Client: The target is an ABC transporter permease from Bacillus: MGIGVGAKQGKEMTAYEYSRDQRNYFRSLIADWQRQNALKTTSESVKQTNLDRIKMLEYMISLQKQQ

The starting nanobody, numbered sequentially along its chain, is: QVQLVETGGGLVQPGGSLRLSCAASGFVFAAFSFGWARQVPGKGLEWVSYISFKADTYYQSSVKGRFTISRDNAKSTVYLQMNSLKPEDTAVYYCAREKIIPGNTITLDLFEYWGQGTQVTVSS

Co-folded model of the target and the binder:
Amino acid sequence: MGIGVGAKQGKEMTAYEYSRDQRNYFRSLIADWQRQNALKTTSESVKQTNLDRIKMLEYMISLQKQQ
Amino acid sequence: QVQLVETGGGLVQPGGSLRLSCAASGFVFAAFSFGWARQVPGKGLEWVSYISFKADTYYQSSVKGRFTISRDNAKSTVYLQMNSLKPEDTAVYYCAREKIIPGNTITLDLFEYWGQGTQVTVSS
């Protein structure tokens, strides 16, 4: 039984399914930034930008899960 | 520090086109979904178009087929291409960013931060 009707993806989805999909997307972005930071060619300024972004997304994930 | 700034409005004849831009700053742009809404004179605010964090797009029936929402994550910008403009499209257009905790239905309640708006006038 769905909790609500989601029109965003052309099929019905619950709010939980939407937020879970978004969190999975955040995790893929975090992984991409971590891989970039592991490269020796990545500048220090880019590394710091990616760390700040990772912190932000980890915080957003934690907020969504506290719901 | 979250900021959304709309540009590209103006005066255009019926049948004309305009492209609106929404420049975003102060947050991780790629993580968020966005929408366009409009305030028609003498009426309430209504949503127009929506683009998800994964670039899925949605449109109000009155604009579907004429308007195209898009995003450029590298430029932190959302666009609204408006074609085949009609006098009833005259409005102030606002860009908006969805809340951190997403909803499942496109309503104005999805949005937490709003731009200042840009005027679009369609007149012969």
């Amino acid at each position: 039984m769905g909790i609500g009707v989601g029109a965003k993806q052309g099929k019905e989805m619950t709010a939980y399914e939407y937020s879970r999909d978004q969190r999975n997307y955040f995790r893929s972005l975090i992984a991409d930034w971590q891989r970039q930071n592991a490269l020796k060619t990545t500048s220090e300024s880019v590394k710091q930008t990616n760390l700040d972004r990772i912190k932000m997304l980890e915080y957003m994930i934690s907020l969504q899960k506290q719901q | 520090q979250v900021q959304l700034v709309e540009t590209g409005g103006g005066l255009v004849q019926p049948g004309g086109s305009l492209r609106l831009s929404c420049a975003a700053s102060g947050f991780v742009f790629a993580a968020f979904s966005f929408g366009w809404a409009r305030q028609v004179p003498g009426k309430g605010l209504e949503w127009v178009s929506y683009i998800s964090f994964k670039a899925d797009t949605y449109y109000q029936s009155s604009v579907k087929g004429r308007f195209t929402i898009s995003r450029d994550n590298a430029k932190s910008t959302v666009y609204l291409q408006m074609n085949s403009l009609k006098p009833e499209d005259t409005a102030v257009y606002y860009c908006a960013r969805e809340k951190i905790i997403p909803g499942n239905t496109i309503t104005l309640d999805l949005f937490e931060y709003w731009g200042q708006g840009t005027q679009v006038t369609v007149s012969s």

Consultant: Every structure and change in binding described here is predicted rather than measured.

Client: Explain what I101S does to the nanobody's binding.

Consultant: It impairs predicted binding. Ile101, in the binder's CDR3 loop, rests against the target's Gln67, while the serine variant has no reliable placement. Serine is small and polar, so it probably gives up useful nonpolar packing. Ile101 stays.

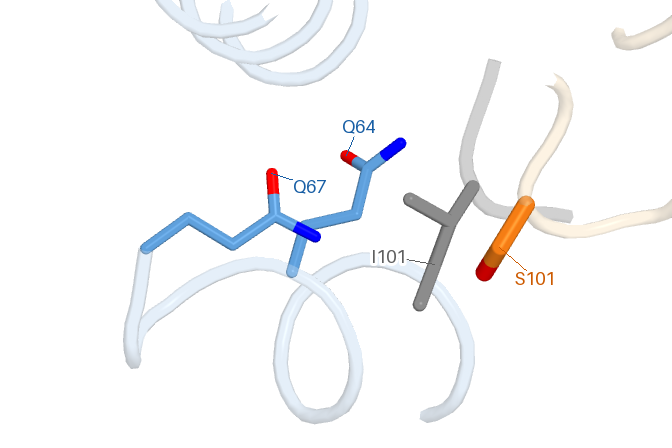
I101S beside Gln64 and Gln67, with the old side chain gray, the new one orange and target residues blue. Throughout, dashed lines are the polar contacts of just the one model drawn; some don't hold up in repeat predictions, and the text doesn't count them.

Client: What's the effect of N104P?

Consultant: Neutral, by prediction. In CDR3, Asn104 lies against the target's Tyr18, whereas proline meets its Ala15. The binder's Ala31 also picks up target Leu57. The exchange seems roughly even, and the starting sequence remains the best design so far.

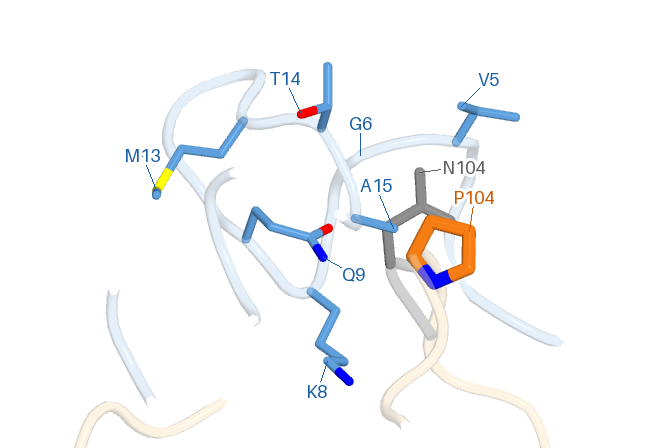
N104P near the target's Met13, Thr14 and Ala15.

Client: What happens when the binder carries I100L?

Consultant: Predicted binding deteriorates. Ile100 in CDR3 sits against the target's Met60 and Leu63 and makes a backbone hydrogen bond to its Gln64. With leucine, no dependable complex emerges. The two side chains are similarly hydrophobic but branch at different carbons, which suggests that shape matters here. Ile100 is kept.

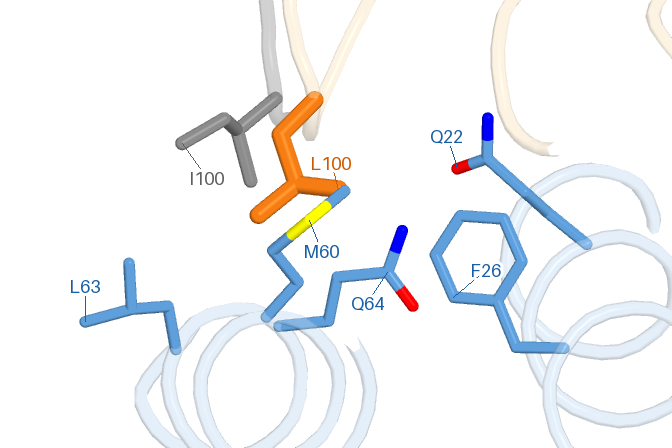
I100L among the target's Met60, Leu63 and Gln64.

Client: Is F53P+T105S likely to hurt the interaction?

Consultant: Yes, it is expected to hurt badly, and both edits are dropped. Phe53 in CDR2 covers the target's Gln22 and Tyr25, while Thr105 in CDR3 only grazes its Val5 and Lys8. The variant's position is uncertain. Proline removes an aromatic ring and constrains the backbone, making it the likelier cause, though the edits are not separated.

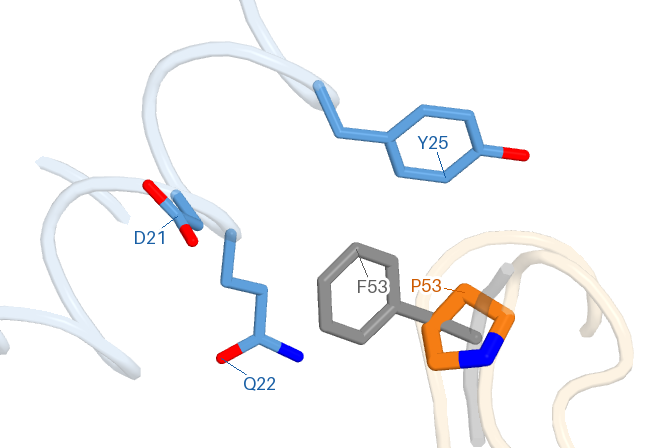
F53P, laid onto the earlier design's pose, by the target's Asp21, Gln22 and Tyr25.

Client: Is S33G+N104V a neutral change?

Consultant: No, it's predicted to be beneficial, and becomes the best design so far. Position 33 in CDR1 has no consistent target contact with either residue. Val104 trades the target's Tyr18 for Ala15, a suitable nonpolar partner. In CDR2, Lys54 gains a salt bridge to target Asp21, Phe53 packs against that same aspartate, and Tyr58 meets target Val5. Proline at 104 also reaches Ala15 without benefit, so the gain may lie in how the loops settle. Neither edit can take sole credit.

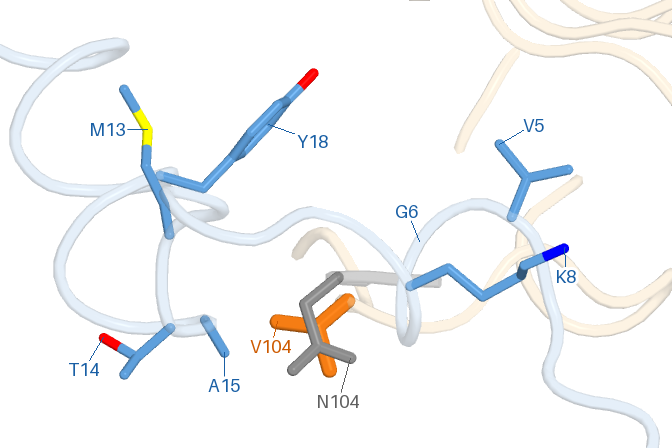
N104V near the target's Met13, Ala15 and Tyr18.

Client: Does F27Y+Y58L tend to improve or spoil binding?

Consultant: It spoils modelled binding severely, so neither edit is retained. Phe27 in CDR1 hardly reaches the target's Met56, and Tyr58 in CDR2 leans on its Val5. The variant cannot be placed with confidence. Losing the ring and hydroxyl at 58 could be responsible, as could an added hydroxyl disturbing CDR1.

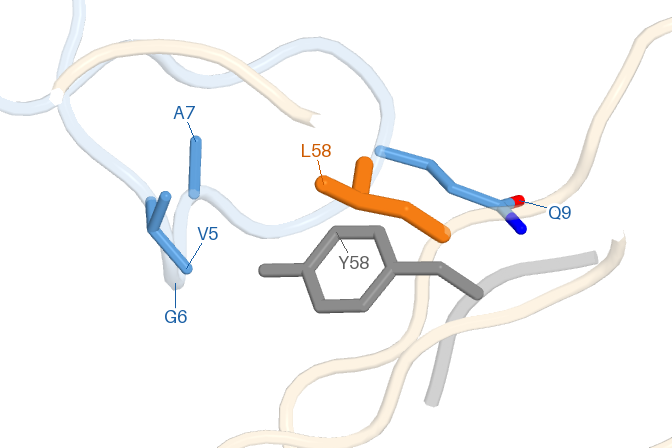
Y58L beside the target's Val5, Gly6, Ala7 and Gln9.

Client: Explain what F32I+Y50M does to binding.

Consultant: It greatly impairs predicted binding and is set aside. Phe32 in CDR1 presses on the target's Met60, and Tyr50 in CDR2 hydrogen-bonds to its Tyr18. The pair removes both a ring suited to packing against methionine and a hydrogen-bonding hydroxyl. No trustworthy pose results, and this trial cannot apportion the loss.

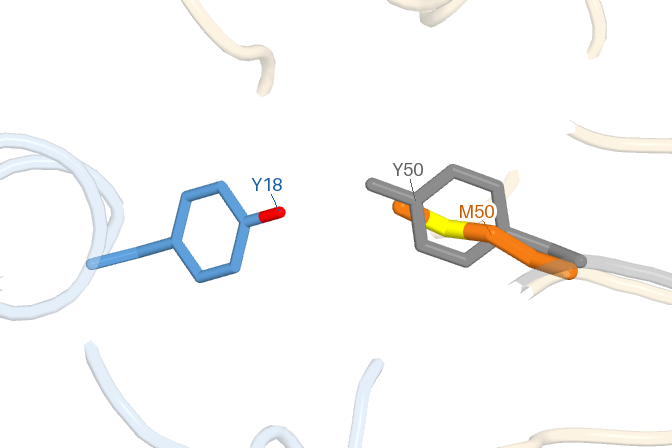
Y50M next to the target's Tyr18.

Client: What's the effect of S52A, briefly?

Consultant: Strongly negative, as computed. Ser52 in CDR2 only brushes the target's Tyr18, yet removing its hydroxyl leaves no convincing complex. That light contact doesn't explain the result; perhaps the hydroxyl supports the loop's shape. Ser52 stays.

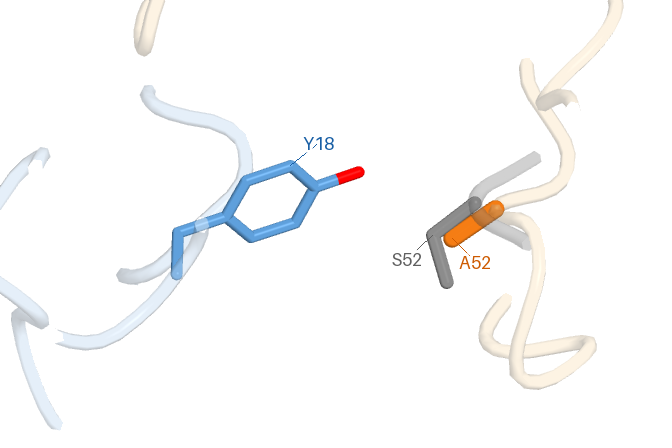
S52A next to the target's Tyr18.

Client: What happens when the binder carries A31H+Y59W?

Consultant: Binding is expected to deteriorate sharply, so both are discarded. Ala31 in CDR1 tucks against the target's Phe26 and forms a backbone hydrogen bond to its Gln22. Tyr59 in CDR2 scarcely meets target Val5. The new contacts are unresolved. Histidine may crowd a site that fits a methyl group, although the bulky tryptophan could contribute.

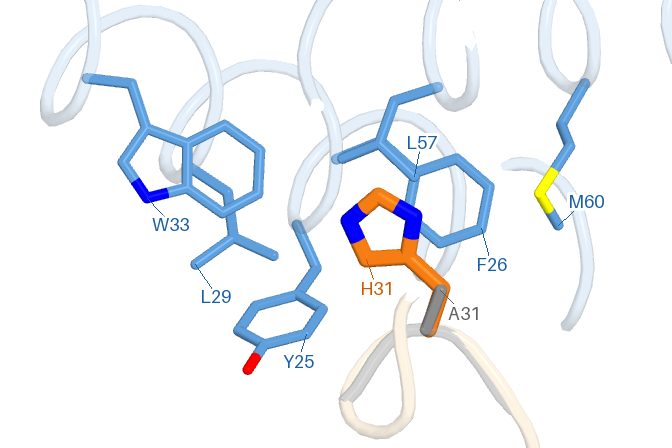
A31H, laid onto the earlier design's pose, among the target's Tyr25, Phe26, Leu57 and Met60.

Client: Is A30M likely to hurt the interaction?

Consultant: No, it is predicted to help. Ala30 in CDR1 makes only glancing contact with the target's Tyr25, whereas methionine reaches its Leu29 and Trp33. The long, flexible side chain probably covers hydrophobic surface that alanine leaves exposed. Met30 joins the best design so far.

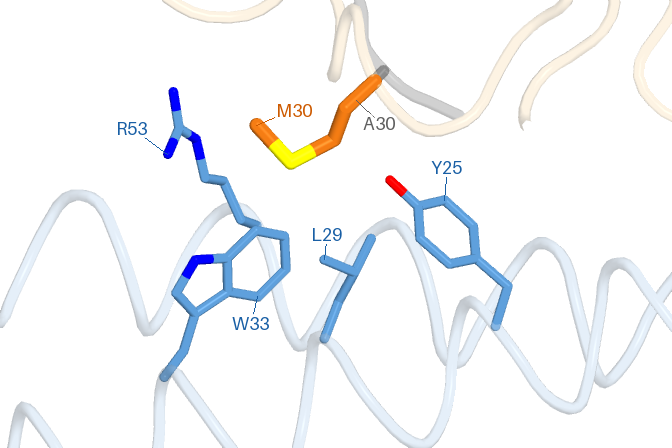
A30M by the target's Tyr25, Leu29 and Trp33.

Client: Is Y50M+I106Y neutral as far as binding goes?

Consultant: No, it's beneficial in the prediction, and both edits carry forward. Met50 replaces a hydrogen bond to the target's Tyr18 with packing against it. In CDR3, Ile106 touches target Val5, while Tyr106 lies against target Glu12 and hydrogen-bonds to the backbone of neighbouring Met13.

The pose shifts too. The binder's Met30 gains a backbone hydrogen bond to target Tyr25, its Tyr58 bonds to the backbone of target Lys11, and its Glu98 packs against target Tyr18. The benefit may be spread across these contacts. Since Met50 is tolerated here, F32I looks the likelier culprit in F32I+Y50M.

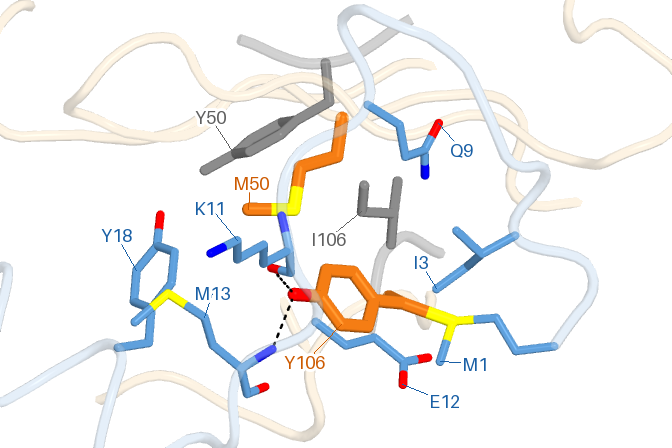
Y50M+I106Y with the target's Lys11, Glu12, Met13 and Tyr18.

Client: Does V104N+Y106I tend to improve or spoil binding?

Consultant: It seems to do neither to predicted binding. The binder's Val104 has no persistent contact by now, and asparagine adds a hydrogen bond to the backbone of target Ala15. Ile106 returns to target Val5, giving up Glu12 and Met13. As the pose moves, the binder loses the Met30 and Tyr58 hydrogen bonds and the Met50 packing. Gains may offset losses, and the best design so far keeps Val104 and Tyr106.

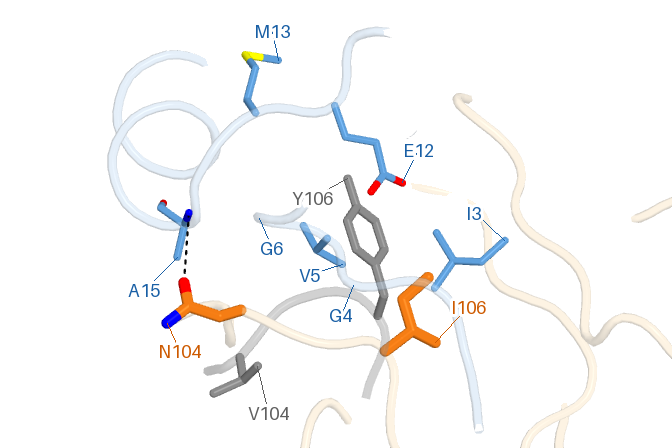
V104N+Y106I with the target's Val5, Glu12, Met13 and Ala15.

Client: Explain what A31V+K54S does to binding.

Consultant: It impairs computed binding heavily and is not kept. The binder's Ala31 now fits against target Phe26 and Met60, still bonding to Gln22, and branched valine may be too wide there. Serine at 54 lacks the charge for lysine's salt bridge to target Asp21. With no reliable pose for the variant, either edit could be responsible.

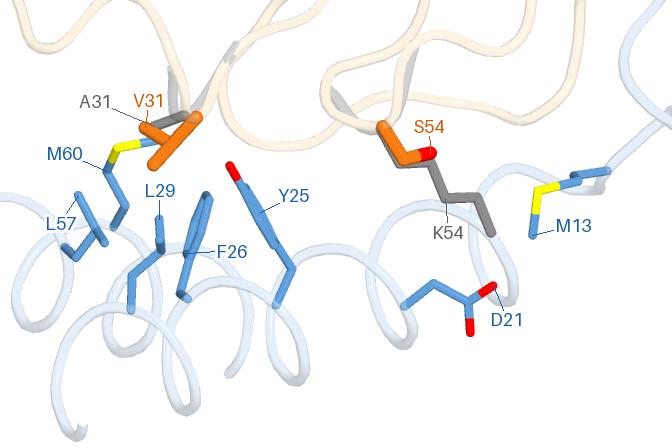
A31V+K54S, laid onto the earlier design's pose, near the target's Asp21, Phe26 and Met60.

Client: What's the effect of Y58V+I101L, in short?

Consultant: Very negative, by prediction. The binder's Tyr58 lies over target Gly10 and hydrogen-bonds to the Lys11 backbone; valine, shorter and without a hydroxyl, merely skims target Gln9. Leu101 keeps isoleucine's contacts with target Leu63 and Gln64 but loses Gln67. The binder also shifts, losing its Val28 contact with target Leu57, its Met30 bond to Tyr25 and its Met50 packing against Tyr18. The damage appears to spread beyond the edited sites, and both edits are dropped.

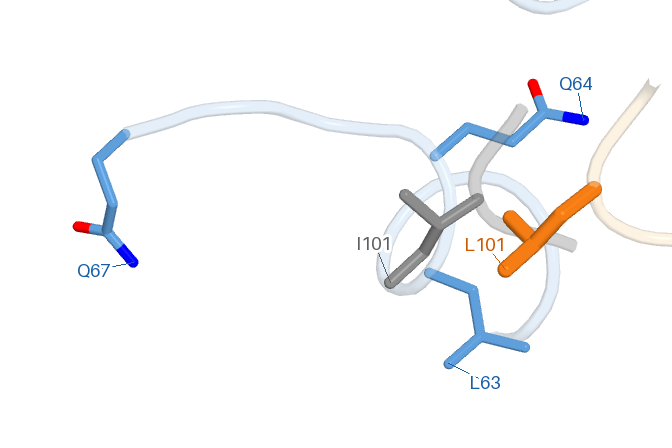
I101L beside the target's Leu63, Gln64 and Gln67.

Client: What happens when the binder carries E98V+I100Y?

Consultant: Modelled binding deteriorates greatly, and neither edit stays. Glu98 in CDR3 hydrogen-bonds to the target's Tyr18 and Gln22, which valine's side chain cannot do. Tyrosine at 100 may overfill the space by target Met60 and Leu63, where even leucine fares poorly. The variant finds no clear placement, and the two effects cannot be separated.

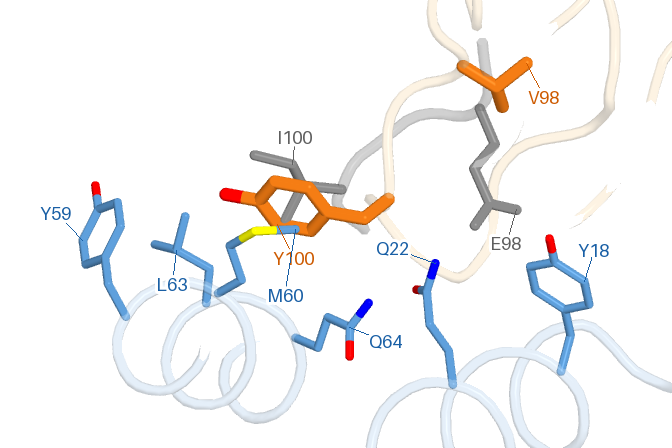
E98V+I100Y among the target's Tyr18, Gln22, Met60 and Leu63.

Client: Is Y58K+P102D likely to hurt the interaction?

Consultant: Yes, the predicted loss is large, so the pair is rejected. Lysine removes the ring and hydroxyl that the binder's Tyr58 presents to target Gly10 and Lys11. Pro102 in CDR3 nestles against target Tyr18 and Ser19, where aspartate could loosen the loop and bury a charge. Both explanations are tentative, as the variant's pose is uncertain.

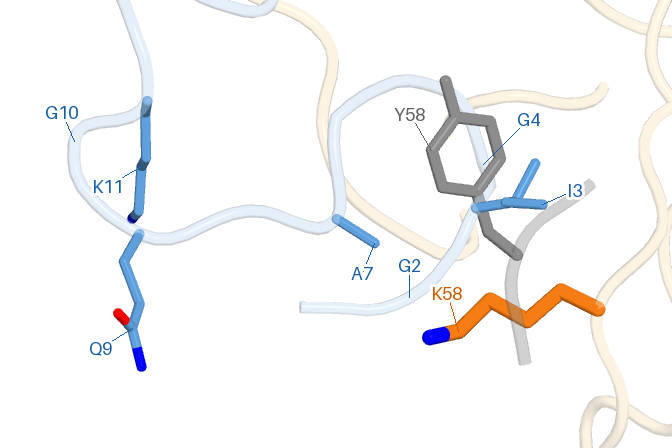
Y58K near the target's Gln9, Gly10 and Lys11.

Client: Which design ranks best overall?

Consultant: The one carrying A30M+S33G+Y50M+N104V+I106Y. Its predicted binding ranks far above the start, with moderate confidence in the interface.

Its sequence is: QVQLVETGGGLVQPGGSLRLSCAASGFVFMAFGFGWARQVPGKGLEWVSMISFKADTYYQSSVKGRFTISRDNAKSTVYLQMNSLKPEDTAVYYCAREKIIPGVTYTLDLFEYWGQGTQVTVSS

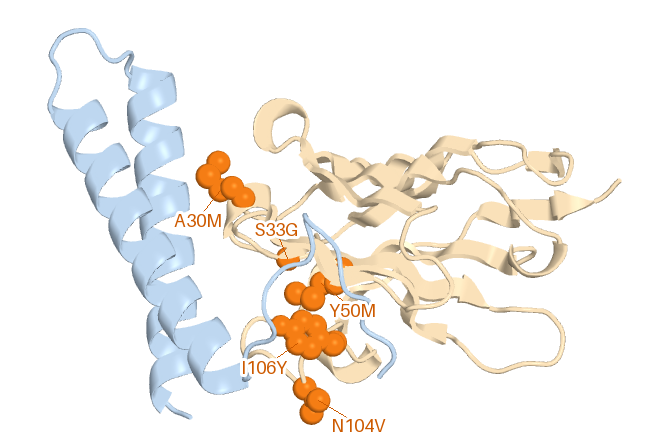
The whole final complex, with the target pale blue, the binder pale orange and side chains that differ from the start as orange spheres.

Client: What does this target want from a binder?

Consultant: The predictions favor closely fitted hydrophobic side chains on its helices. In CDR1, Val28 covers target Arg53, Met56 and Leu57, long Met30 reaches Leu29 and Trp33, small Ala31 fits by Phe26, and aromatic Phe32 meets Met60. In CDR3, isoleucines at 100 and 101 cover the target from Met60 to Gln67.

Around the target's Tyr18, they favor packing from the binder's Met50, Ser52, Phe53 and Pro102, with Glu98 supplying hydrogen bonds and Lys54 pairing with target Asp21. Binder tyrosines at 58 and 106 bond to the backbone of a target loop, although 104 and 106 accept alternatives.

They argue against leucine at 100, serine at 101 and alanine at 52. On the less direct evidence of paired edits, they also disfavor enlarging Ala31, removing the rings at 32, 53 or 58, removing the charges at 54 or 98, and putting aspartate at 102.